Editing a minibinder against the PA domain of SBT5.6

The target is the PA domain of the Arabidopsis thaliana subtilisin-like protease SBT5.6: FAPLVYASNVVVPGIALNETSQCLPNSLKPELVSGKVVLCLRGAGSRIGKGMEVKRAGGAGMILGNIAANGNEVPSDSHFVPTAGVTPTVVDKIL

The starting design is an 85-residue minibinder: SKFIKVLKKYEPDFDYDGLTLSTLNKYNIRFNFNAGGDDDPDSTIQFGPGAESDEALAKKLEKQLKKHAPDALKVILNVLKALKQ

Co-folded model of the target and the binder:
Amino acid sequence: FAPLVYASNVVVPGIALNETSQCLPNSLKPELVSGKVVLCLRGAGSRIGKGMEVKRAGGAGMILGNIAANGNEVPSDSHFVPTAGVTPTVVDKIL
Amino acid sequence: SKFIKVLKKYEPDFDYDGLTLSTLNKYNIRFNFNAGGDDDPDSTIQFGPGAESDEALAKKLEKQLKKHAPDALKVILNVLKALKQ
């Protein structure tokens, strides 16, 4: 299976420090994302938009993690890449 | 579990020890394999409250892996790896 990368480790320069995990449009480095699964956190931007950014950067799929403010209610969205929505507990196990 | 058995068919070398439907249902995991507008109701695989039976989840998984492997498999196995830690 493919490696997992955390979005904040693969962002382009200039992304606000508190938004590096958010998979905002054009924020990911395609050369570091291509073929990989990307962990994106909820917060800024739309959930569908995060999946679109992972696809644009060539990612194989996305893990979309709730943050504490989101709680344990995990949304089901029609994403443009294979996606797993996960709770903060699972995010913590990944990080 | 029939769900895990389907995964073993596609990735036999992954370490599935300790992964049962009971273990997976401890977490509110939502897999979405809609491919951006496919209205297939079988493209969503859900664990936790309201989860379907083992057999129903296995049937959905096999359908989705036939359509979307290897990428769907990559997402699933990375989640399972995290759950084993």

The binder meets the site in two main ways. Its first strand, residues 30 to 32, forms backbone hydrogen bonds with target T83 and G85, and the loop that follows lies along target S78, H79 and P82. Its fourth helix covers a largely hydrophobic surface that includes target F1, V37, I63 and A84.

All structures and effects on binding here come from computation, and none has been measured. Each mutant is made from the best design so far, the baseline, and compared with it.

We begin with F33S, which replaces a binder loop phenylalanine resting on target P82. The edit is predicted to weaken binding and is dropped. Serine only grazes P82, and binder N34 loses its contacts with target S78. Aromatic rings stack well on proline, so the phenylalanine probably helps anchor this loop.

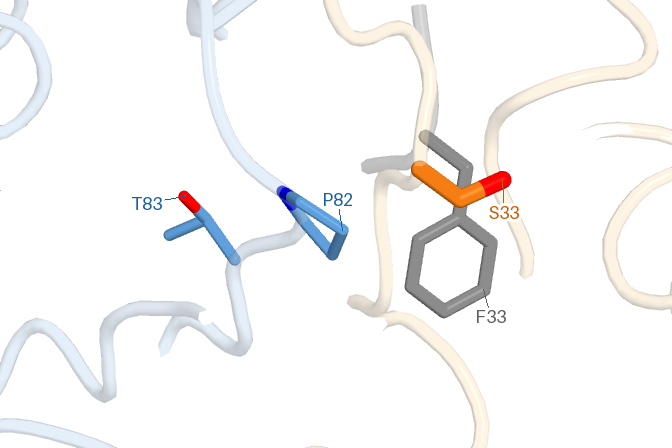
F33S beside target P82 and T83, with the old side chain in gray, the new one in orange and target residues in blue. These views use one predicted model apiece and draw its polar contacts as dashes; the text follows the consensus of the predictions, so the two can differ.

The next mutant combines G36L, V75Y and V79L. Binder G36 makes a backbone hydrogen bond with target H79. In the helix, V75 nestles among target V37, G61 and P82 to A84, while V79 touches target I63. Binding is predicted to weaken greatly, and the baseline stands. The tyrosine hydrogen-bonds to the backbone of target T83 but loses G61, and L79 reaches target A84 and V86. Binder L36 meets target P82 as F33 leaves it. Crowding is a plausible cause, though no single edit can be blamed.

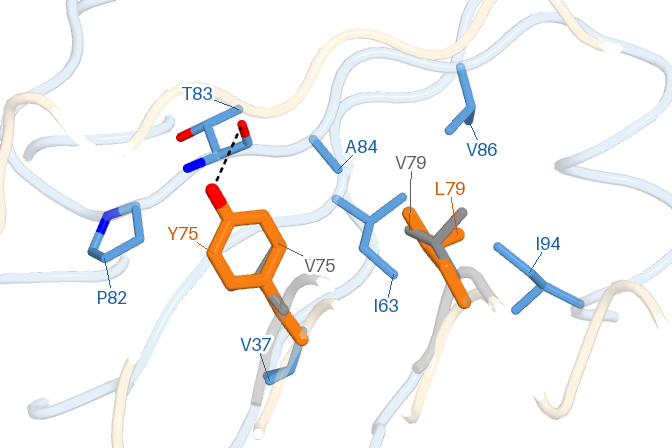
V75Y and V79L with target V37, I63, P82, T83, A84 and V86.

N34F changes a loop asparagine that touches and hydrogen-bonds to target S78. Predicted binding is about the same, so the edit is not kept. The ring still lies against S78 but cannot make that bond, suggesting that the bond is worth little or that packing replaces it.

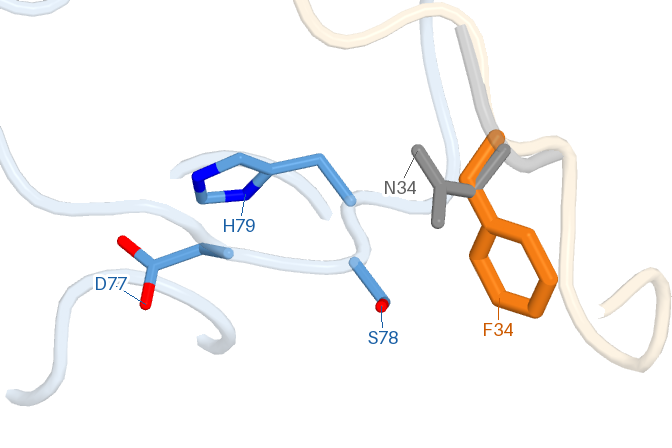
N34F with target D77, S78 and H79.

Now take R30F, F31Q and N34L, whose original side chains touch target V74, A84 and S78, respectively. This mutant is predicted to weaken binding sharply and is discarded. F30 spreads over target V74 to S76, while Q31 and L34 keep their neighbours. A polar glutamine may be costly against the nonpolar target A84, but the contacts do not settle the cause.

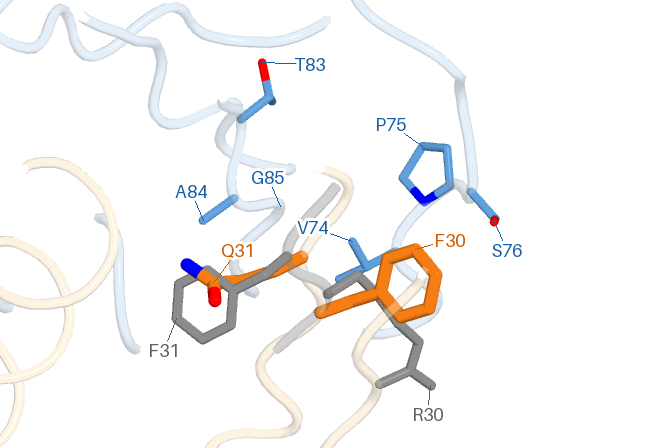
R30F and F31Q with target V74 to S76 and T83 to G85.

P41E, D71P and N78V come together. Binder P41 has no lasting target contact, D71 touches target A60 and P82, and N78 touches target F1 and hydrogen-bonds to the backbone of A2. Predicted binding hardly moves, and the baseline stays. V78 reaches target P3, L4, V37 and I63, while P71 loses target A60. The new hydrophobic packing may only repay what is given up.

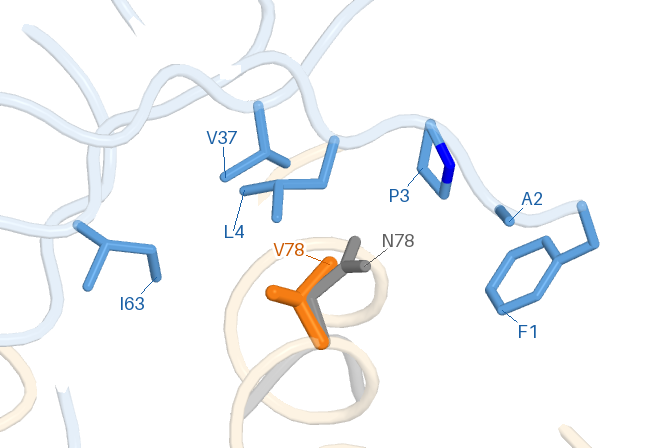
N78V with target F1 to L4, V37 and I63.

A35E puts a charge on a loop position that just brushes target H79. It is predicted to leave binding much as it was and is set aside. Glutamate merely skims target H79 to P82, apparently finding no partner for its charge.

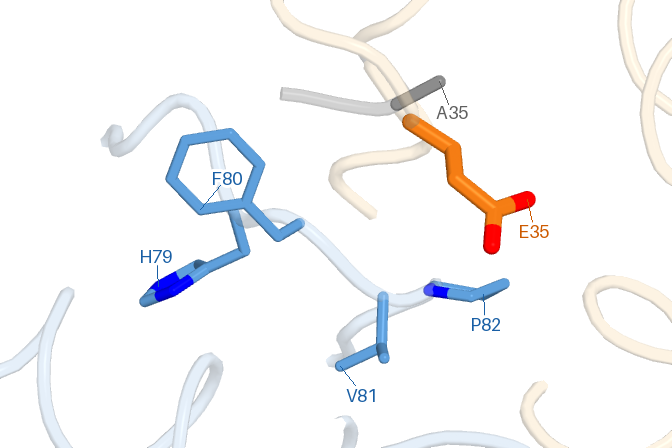
A35E with target H79, F80, V81 and P82.

R30S, F31Y and L77I alter residues lying against target V74, A84 and F1, respectively. No real change in binding is predicted, and none is kept. S30 retains the backbone bond to target G85, Y31 still covers target A84, and I77 loses its contact. The strand seems to depend more on its backbone pairing than on the arginine side chain.

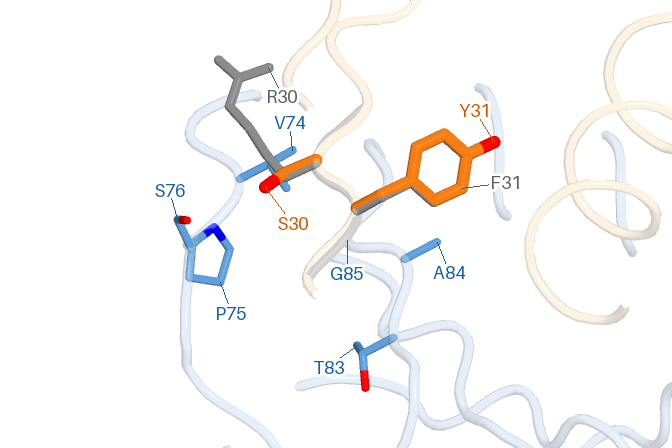
R30S and F31Y with target V74 to S76 and T83 to G85.

Consider R30F, N34Q and N78M, where the old residues contact target V74, S78, and F1 and A2, in that order. The combination is predicted to weaken binding and is dropped. M78 gains target L4 and V37, but Q34 makes only glancing contacts, F30 shifts to target S76, and binder V75 loses target V37. R30F has now appeared in two losing mutants, which makes it a suspect without isolating it.

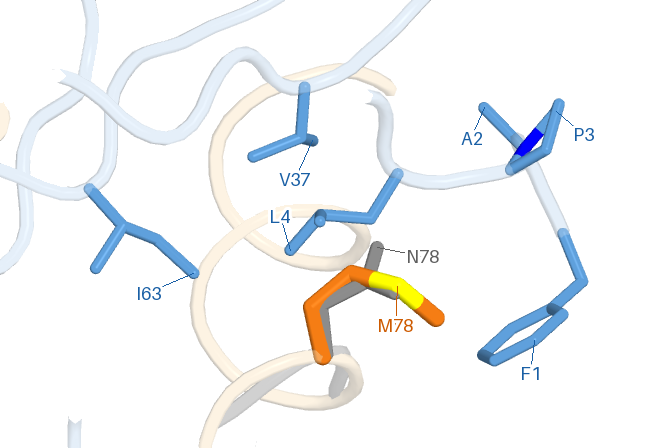
N78M with target F1 to L4, V37 and I63.

G36M, L77K and N78V change the glycine bonded to target H79 and two helix residues touching target F1. Predicted binding stays level, so the baseline remains. M36 keeps the backbone bond and adds target K55 and F80, and V78 meets target L4, V37 and I63. Both edited helix positions let go of target F1, which may cancel these gains.

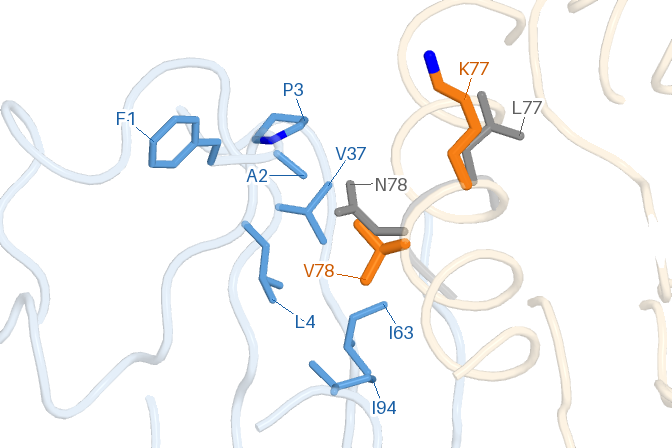
N78V and L77K with target F1 to L4, V37, I63 and I94.

K74S, V75N and N78I all lie in the helix, where K74 touches target A2, V75 sits between target V37 and A84, and N78 contacts target F1 and A2. The predicted effect is neutral, and the edits are left behind. S74 hydrogen-bonds to the target backbone at A2, and N75 does so at P82 and A84. I78 contacts target F1, L4, V37 and I63. These additions may compensate for the valine's lost packing.

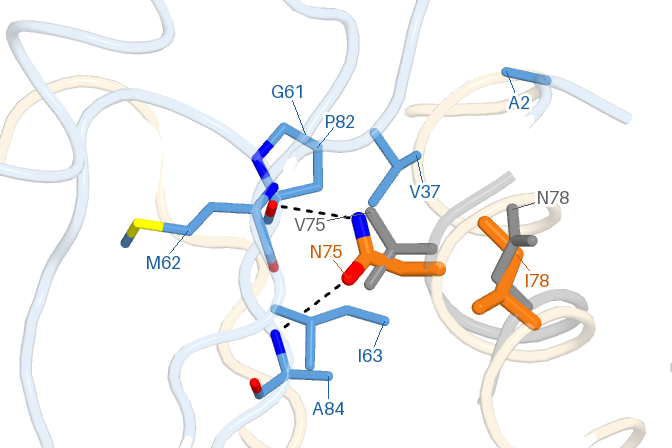
V75N and N78I with target V37, G61, I63, P82 and A84.

Next are I29N, F31M and K74I. Binder I29 grazes target G85, F31 covers target A84, and K74 touches target A2. Binding is predicted to be about unchanged, and the baseline holds. N29 bonds to the backbone of target T87, and M31 stays on target A84. I74 gains target V37 while binder V75 loses it, so the helix may simply be trading contacts.

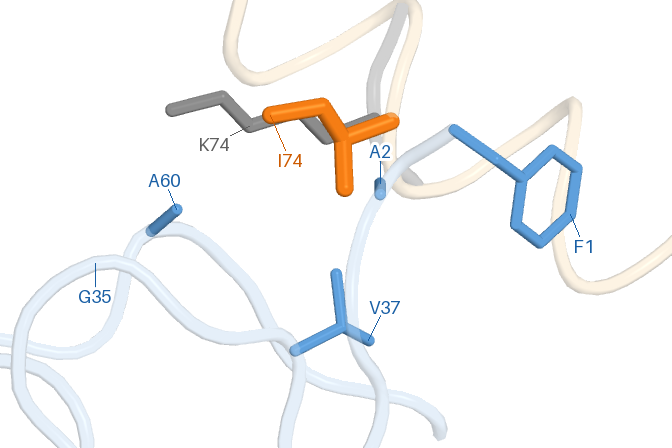
K74I with target F1, A2, G35, V37 and A60.

N28Y replaces a loop residue hydrogen-bonded to the backbone of target N72. It is predicted neither to strengthen nor to weaken binding appreciably and is not adopted. Tyrosine lies against target N72 and T87, seemingly an even exchange of a hydrogen bond for packing.

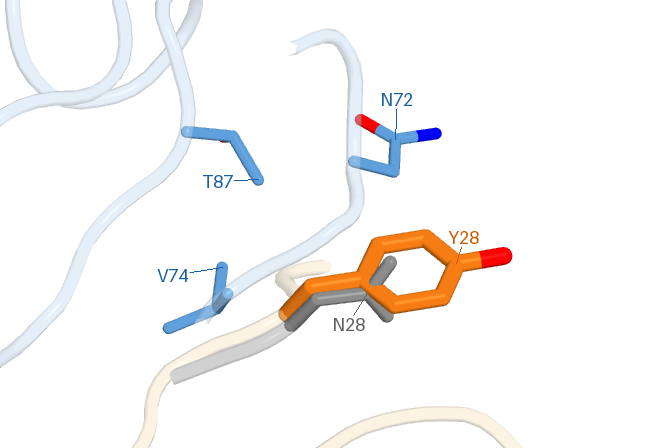
N28Y with target N72, V74 and T87.

Another mutant joins R30K, A35L and N78L. Binder R30 rests on target V74, A35 brushes target H79, and N78 contacts target F1 and A2. This set is predicted to strengthen binding, and all three edits enter the baseline. K30 hydrogen-bonds to target S76 and the backbone of V74. L35 settles on target V81 and P82, and L78 on target F1, L4 and V37. Both leucines plausibly help by covering nonpolar surface with no contacts lost elsewhere, but this mutant cannot divide the credit.

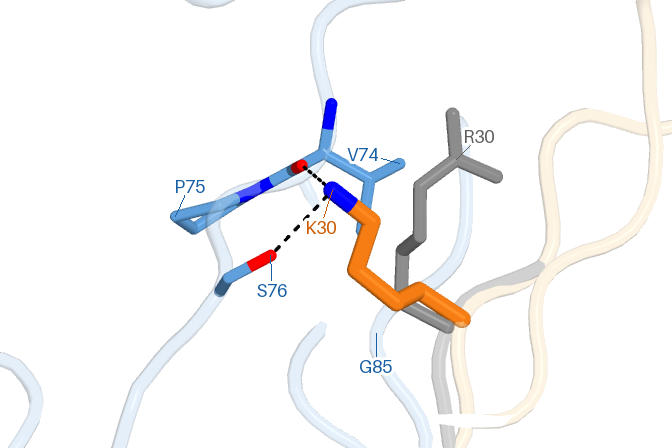
R30K with target V74, P75, S76 and G85.

On this baseline come N32M, A56V and A69G. Strand residue N32 pairs with target T83 through its backbone, and neither alanine has a persistent target contact. Binding is predicted to strengthen, and all three are carried forward. M32 keeps the pairing and lays its flexible side chain against target S76, D77 and H79. It is the likeliest contributor, since V56 and G69 remain out of contact, although they could act through the binder's fold.

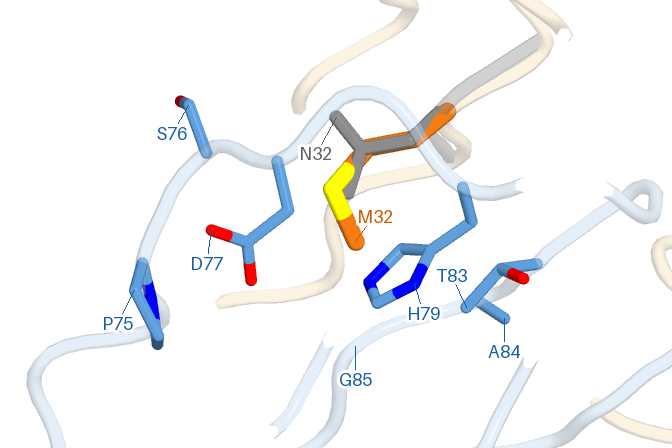
N32M with target S76, D77, H79 and T83.

K74M alone changes the helix lysine that touches target A2. It is predicted to strengthen binding and joins the baseline. Methionine contacts target F1, A2, V37 and A60. It offers much of lysine's reach without the charge, which probably suits this nonpolar patch.

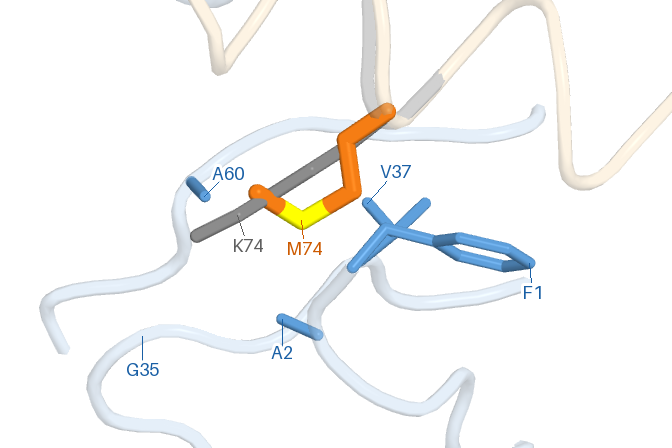
K74M with target F1, A2, G35, V37 and A60.

Y27F, M32Y and V79M follow. Binder Y27 lies on target V90 and K93, M32 on target S76, D77 and H79, and V79 on target I63. The mutant is predicted to weaken binding greatly and is rejected. F27 keeps its neighbours, Y32 gains target P75 but loses D77, and M79 extends to target A84, V86 and I94. Binder G36 loses its bond to target H79, and V75 loses target V37. Extra bulk at 32 or 79 may disturb the surrounding fit.

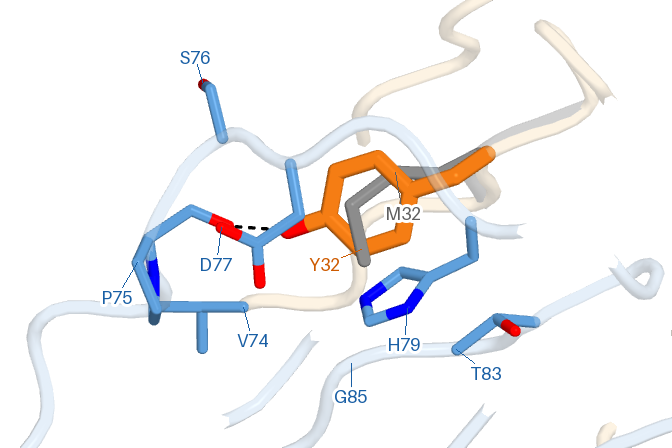
M32Y with target P75, S76, D77, H79 and T83.

M74L replaces the methionine touching target F1, A2, V37 and A60. Predicted binding is similar, and methionine stays. Leucine keeps only target A2 and V37, suggesting that nonpolar contact there matters more than the longer reach.

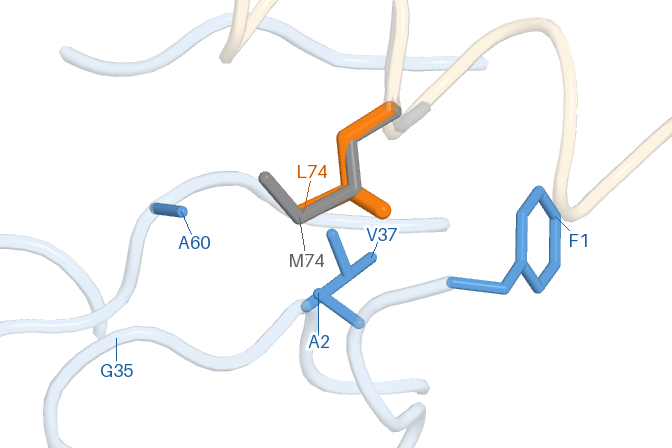
M74L with target F1, A2, G35, V37 and A60.

K30R restores arginine where lysine hydrogen-bonds to target V74 and S76. Binding is predicted to be essentially unaffected, and lysine is retained. Arginine also bonds to the backbone of target V74 and touches S76. This suggests that the earlier gain from R30K, A35L and N78L came mainly from one or both leucines.

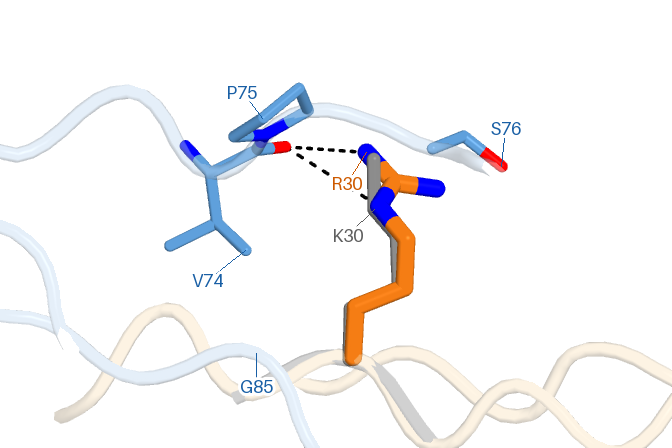
K30R with target V74, P75, S76 and G85.

The best design carries R30K, N32M, A35L, A56V, A69G, K74M and N78L. It has a confidently modelled interface and is predicted to bind far more strongly than the start: SKFIKVLKKYEPDFDYDGLTLSTLNKYNIKFMFNLGGDDDPDSTIQFGPGAESDEVLAKKLEKQLKKHGPDALMVILLVLKALKQ

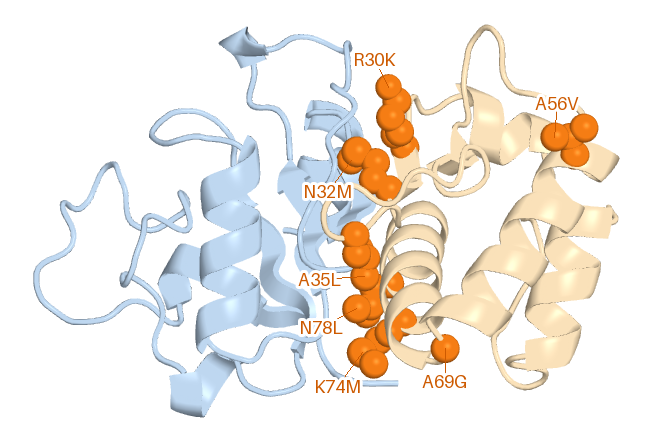
The final complex, with the target pale blue, the binder pale orange and side chains that differ from the start as orange spheres.

For this target, the predictions favor a binder strand paired with target T83 and G85, flanked by fitted nonpolar side chains. Lysine and arginine serve equally at binder position 30. Position 31 appears to accept phenylalanine, tyrosine or methionine over target A84. Methionine at 32 and leucine at 35 belong to favored combinations, and phenylalanine at 33 is worth preserving against target P82.

On the binder helix, the predictions favor methionine or leucine at 74, the clearest single gain. They also support compact valines at 75 and 79, and leucine at 78 facing target F1, L4 and V37, although other hydrophobic residues at 78 come in mutants with no net gain. They argue against serine at 33 and, less certainly because the edits come in groups, against phenylalanine at 30, glutamine at 31, tyrosine at 32 or 75, and larger residues at 79. Added contact seems to help most when it leaves the existing fit intact.